# A helical minibinder against a phage portal protein

An arginine stood out on this surface of the phage portal protein from Bacillota, a positive charge among phenylalanines and acidic side chains. A 78-residue minibinder was modelled against the site, and each candidate was compared with the baseline, the best design up to that point. All structures and effects described here were predicted by computation, and none was tested experimentally.

Target sequence: MSFENLSEEQVLQRLLDADSLPERTVRLERMDIPVKIRGLTGKQVFSIRERCTERKERRGQSIERLDEELFNVSLIAASTITPNWGNPQLLDKYNASGAEEVIKRILLAGELSALGDVVLDLSGFNTELEDVKN

Starting binder: GLEEELAGFQEKLAAVLAEKVEFIAQWKIDYKAAKESGDEELAGKLYLRYRSKMRRFKVEIAWLKNEIAEDKVKIANQ

Initially, the binder's second helix made the contacts. Its Ser52, Arg55 and Arg56 met an acidic patch around target Asp117 and Asp121, while its Lys58 and Val59 lay against target Phe125. Binder Glu60 paired with that prominent target arginine, Arg49, and binder Ala62, Trp63 and Asn66 gathered around target Phe46.

## Target Arg49 and its neighbours

The first candidate, V59K/E60Q, was predicted to bind far worse and had no reliable placement. Binder Val59 had rested on target Leu120 and Phe125. Putting a charge there while removing the salt bridge to target Arg49 offered two plausible causes, which could not be separated.

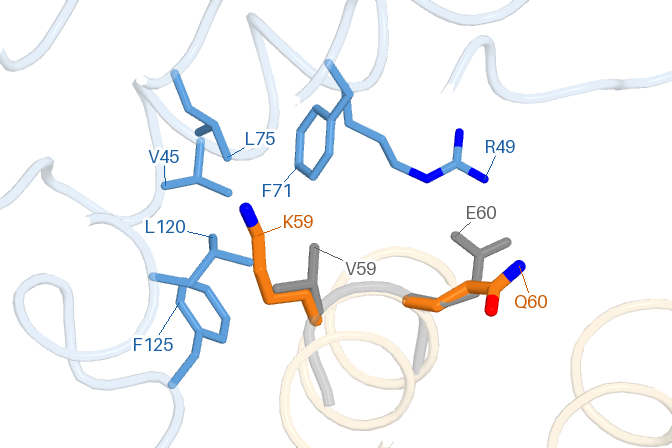
V59K/E60Q laid onto the earlier pose near target Arg49, Leu120 and Phe125, with old side chains gray, new ones orange and target residues blue. These views use one predicted model apiece and draw its polar contacts as dashes; only those that persist from model to model count as bonds in the text.

K12H/G44Y was predicted to bind better and became the baseline. His12, on the binder's first helix, grazed target Arg49 and Glu64, where lysine had made no lasting contact. Neither glycine nor tyrosine at position 44 engaged the target, so the contacts did little to explain the gain.

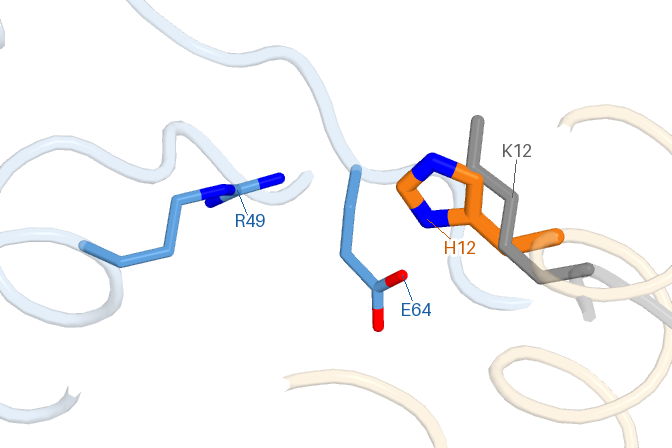
K12H beside target Arg49 and Glu64.

E4D/H12R/R51K/A62P was predicted to be very damaging. Binder Arg12 paired with target Glu64 but approached the like charge of target Arg49. Binder Lys51 gained a salt bridge to target Asp117, and position 4 stayed uninvolved. Proline gave up alanine's contact with target Phe46 and may have distorted the helix. The binder shifted, drawing its Arg55 off target Asp121 and Phe125.

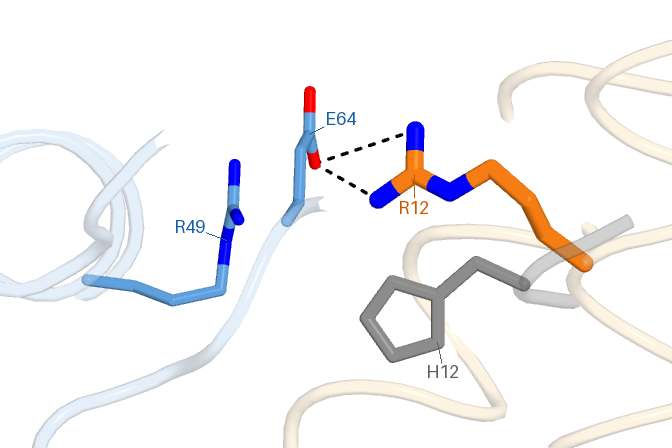
H12R with target Arg49 and Glu64.

E4Q/F9Q/W63D was predicted to bind much worse, and no dependable complex emerged. Binder positions 4 and 9 had been outside the interface, whereas Trp63 had covered target Phe46, Arg49 and Glu50. Exchanging that broad ring for a small acid near a glutamate seemed the likeliest cause.

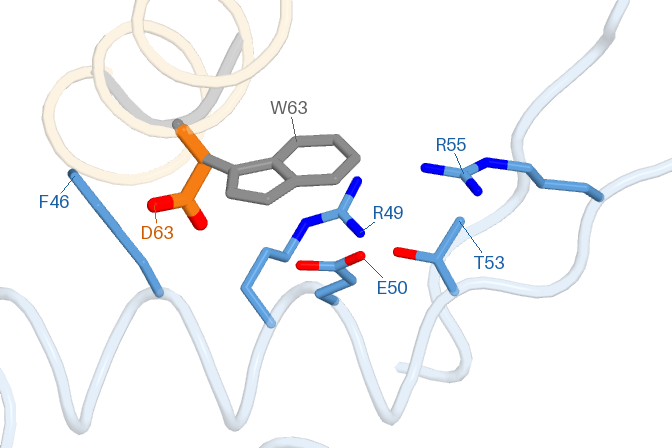
W63D superimposed on the earlier pose, near target Phe46, Arg49 and Glu50.

## The polar rim

F9Y/E11H/E67K was predicted to be advantageous and was carried forward. Binder Glu67 had sat close to the similarly charged target Glu50, and lysine turned that encounter into a salt bridge. This suggested a reason for the gain, although positions 9 and 11, without steady target contacts before or after, could have contributed indirectly.

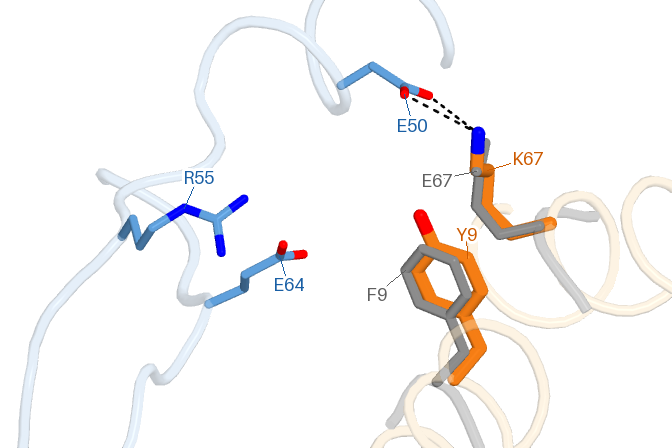
E67K and F9Y with target Glu50, Arg55 and Glu64.

K58E/K67R was predicted to be tolerated, with binding about unchanged, and the baseline stood. Like lysine, binder Glu58 lay against target Phe125, and it hydrogen-bonded to target Thr127 and the Asn126 backbone. Binder Arg67 only brushed target Glu50. Position 58 apparently accepted either charge, unless the two replacements offset each other.

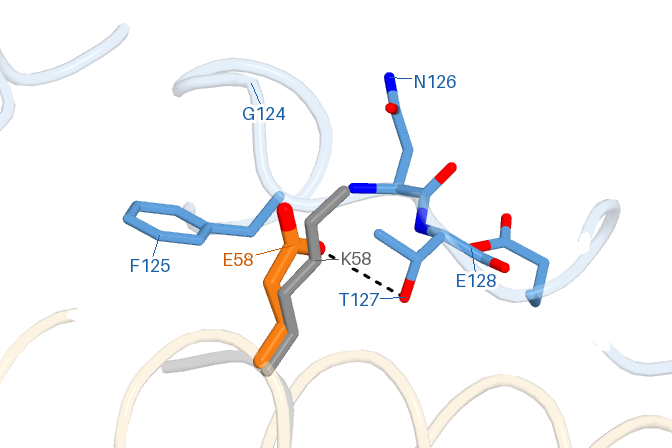
K58E beside the target segment from Gly124 to Glu128.

H12R/E60D was predicted to bind far worse. The shorter binder Asp60 kept the salt bridge to target Arg49, while binder Arg12 again paired with target Glu64 and came near target Arg49. Repulsion between the arginines, or poorer geometry for the aspartate, may have outweighed the added pairing.

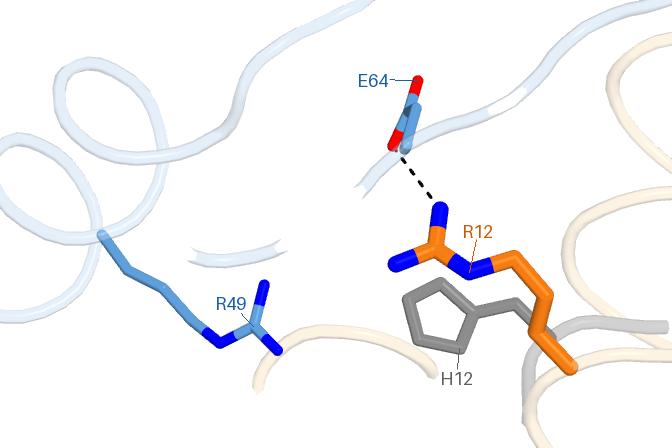
H12R near target Arg49 and Glu64.

## The acidic helix and the Phe125 loop

R51V/R55V/K58W was predicted to be severely damaging and left the binder's placement uncertain. Binder Arg55 had paired with target Asp117 and stretched across Leu120, Asp121 and Phe125, and valine offered neither that charge nor that reach. Also at stake were binder Arg51's faint contact with target Asn126 and binder Lys58's hydrogen bond to the target backbone.

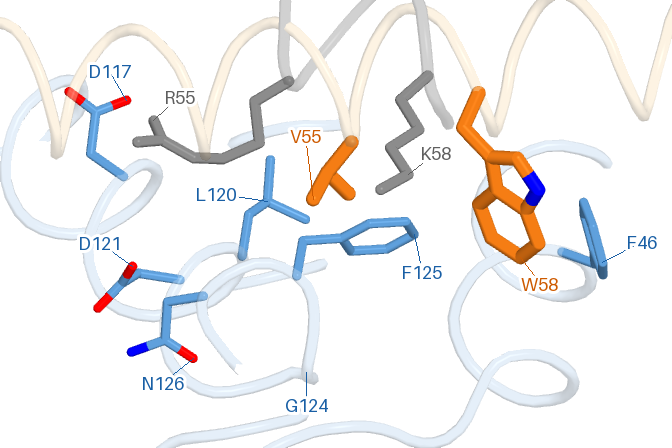
R55V and K58W with target Asp117, Leu120, Asp121 and Phe125.

S52F/E60G was predicted to bind worse. Binder Phe52 leaned on target Asp117 where serine had formed a hydrogen bond, and binder Arg56 lost its salt bridge to the same acid. Glycine at position 60 scarcely reached target Arg49. Both target charges thus appeared less well compensated.

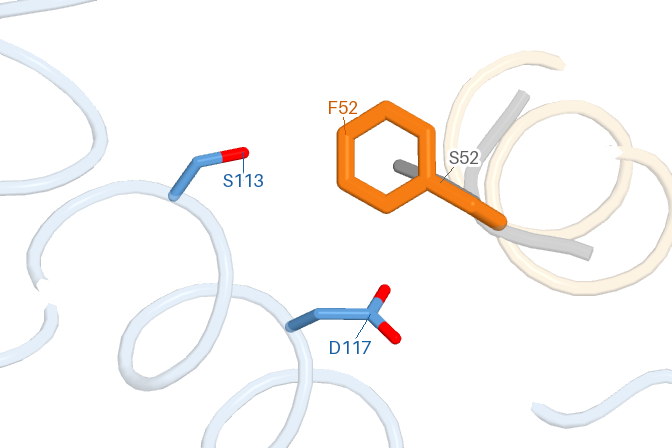
S52F beside target Ser113 and Asp117.

R55K/R56Q/K58I was predicted to bind much worse, with no convincing bound arrangement. Binder Arg56 had linked target Asn72, Asp117 and the Ser113 backbone while touching Leu120. Glutamine lacked its charge, lysine lacked Arg55's forked hydrogen-bonding group, and isoleucine lacked Lys58's polar tip, so the polar network probably weakened as a whole.

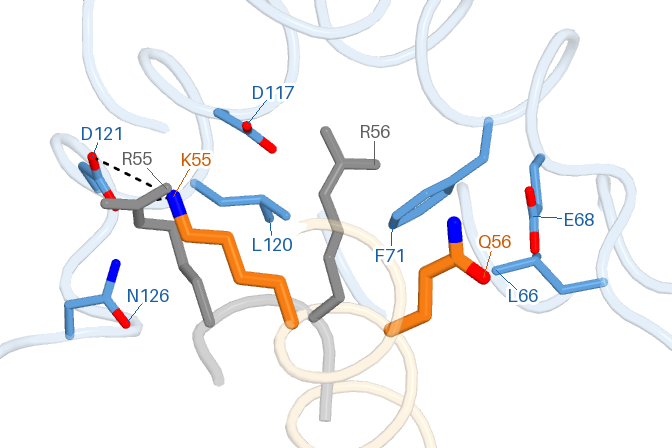
R55K and R56Q with target Glu68, Asp117, Leu120 and Asp121.

R55K/K58R/E60G/K67Y was predicted to be highly damaging. Binder Lys55 paired with target Asp121 instead of Asp117, and binder Arg58 hydrogen-bonded to the target loop's backbone. Glycine abandoned the salt bridge to target Arg49, while tyrosine reduced the one with target Glu50 to a hydrogen bond. New contacts, including binder Tyr9 with target Arg55, apparently could not compensate.

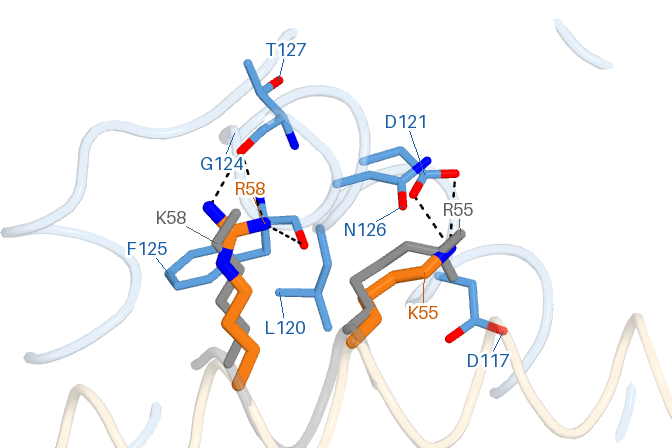
R55K and K58R near target Asp117, Asp121, Phe125 and Thr127.

## The hydrophobic centre and its borders

R51H/V59L/W63F/N66I was predicted to bind far worse. Binder Leu59 extended valine's contacts to target Phe71 and binder Ile66 stayed on target Phe46, but the smaller ring at position 63 no longer reached target Glu50. Binder His51 made no stable contact, and binder Arg55 and Ala62 left target Phe125 and Phe46, respectively. The larger leucine may have wedged the surfaces apart, though it was never tried alone.

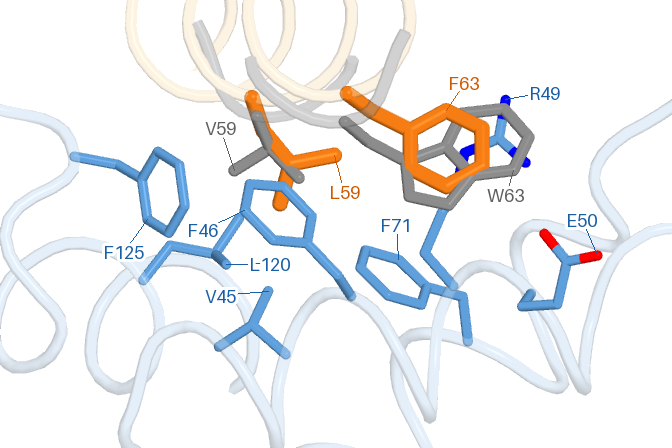
V59L and W63F among target Phe46, Arg49, Phe71, Leu120 and Phe125.

R56Q/A62I was predicted to be strongly damaging and gave no trustworthy pose. Glutamine again removed the charge that had faced target Asp117. Isoleucine, bulkier and less suited to a helix than alanine, may also have crowded target Phe46.

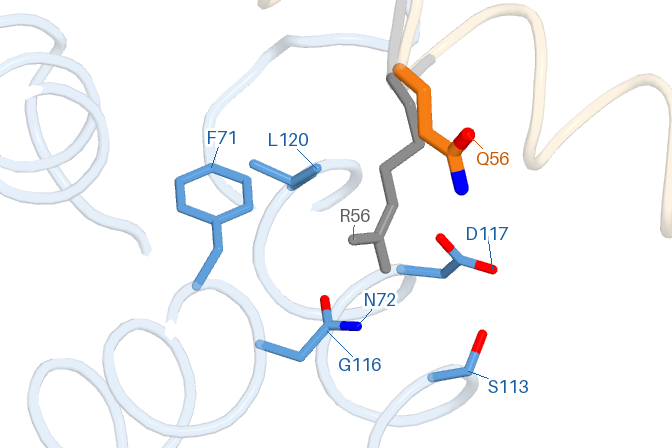
R56Q with target Asn72, Ser113, Asp117 and Leu120.

H12K/Y47K/K53R/R56Y was predicted to bind better and became the baseline. Binder Tyr56 settled on target Leu66, giving up arginine's polar contacts, and the previously uninvolved position 53 formed a salt bridge with target Glu68. Binder Lys12 only skimmed target Glu64, and position 47 stayed clear.

The pose shifted as well. Binder Leu48 met target Ala109, binder Arg49 paired with target Glu68, and binder Arg51 hydrogen-bonded to target Ser113. Binder Ser52 moved from target Asp117 to Glu68. Binder Arg55 left target Asp121 and Phe125 and took over Arg56's bonds to target Asn72 and the Ser113 backbone. That handover may explain why Arg56 could be spared here, although no single replacement could be credited.

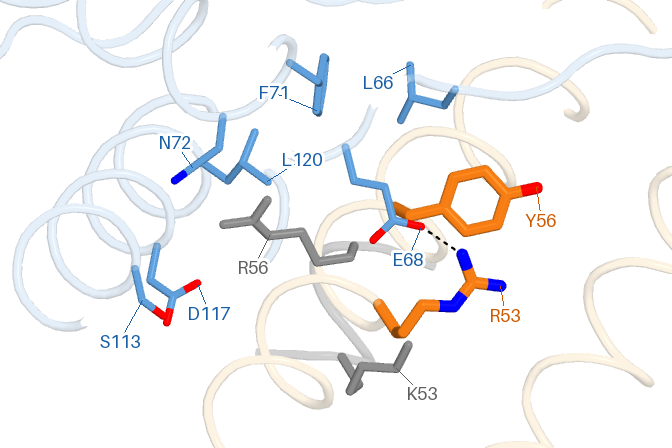
R56Y and K53R with target Leu66, Glu68, Asn72 and Asp117.

R53K/V59A was predicted to bind much worse. Binder Lys53 preserved the salt bridge to target Glu68. Binder Val59, however, had nestled among target Val45, Arg49, Phe71, Leu120 and Phe125, of which alanine reached only Phe71. An underfilled pocket was the more likely explanation.

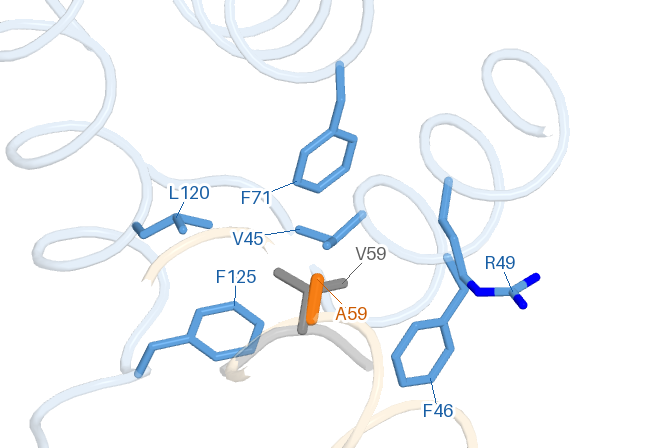
V59A among target Val45, Arg49, Phe71, Leu120 and Phe125.

K12V/R55L/K58R/W63Y was predicted to be very damaging. Binder Leu55 touched target Asp117, Phe125 and Asn126 but could not reproduce arginine's polar bonds. Binder Arg58 paired with target Glu128, binder Tyr63 hydrogen-bonded to target Glu50, and position 12 lost contact. The binder moved again, its Leu48, Arg49 and Arg51 losing their recently gained contacts, which suggested that Arg55 had helped hold that arrangement.

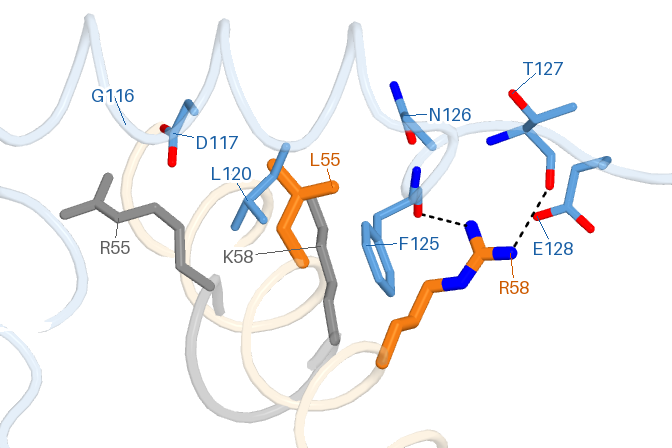
R55L and K58R near target Asp117, Phe125, Asn126 and Glu128.

## The interface as a whole

The best design was the H12K/Y47K/K53R/R56Y candidate, which had a confidently modelled interface and was predicted to bind far better than the start. With position 12 back to lysine, its net replacements were F9Y/E11H/G44Y/Y47K/K53R/R56Y/E67K.

Final binder: GLEEELAGYQHKLAAVLAEKVEFIAQWKIDYKAAKESGDEELAYKLKLRYRSRMRYFKVEIAWLKNKIAEDKVKIANQ

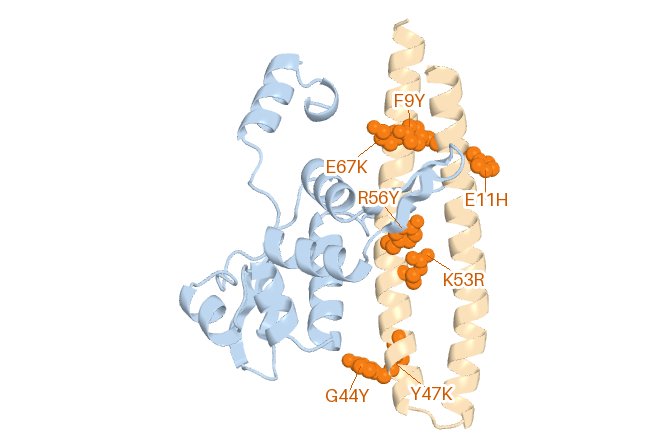
The final complex, with the target pale blue, the binder pale orange and side chains that differ from the start as orange spheres.

The predictions favored a helix with a closely fitted nonpolar centre: valine at binder position 59 for the pocket by target Phe71, Leu120 and Phe125, and a small Ala62, a broad Trp63 and Asn66 around target Phe46. Alongside, they favored matched charges, with binder Glu60 facing target Arg49, binder Arg51 and Arg55 facing target Asp117, and binder Arg49 and Arg53, joined by the polar Ser52, facing target Glu68. Binder Leu48 and Tyr56 added packing on target Ala109 and Leu66.

The rim seemed less demanding. Binder position 58 took either charge in the earlier pose, and lysine at 67 avoided an acid beside target Glu50, although its salt bridge did not persist in the final model. Every candidate combined replacements, so lessons about single positions remained inferences. Within that limit, the predictions disfavored binders that resized or charged Val59, replaced Arg55, Glu60 or Trp63, or carried arginine at 12, phenylalanine at 52, glutamine at 56, or proline or isoleucine at 62.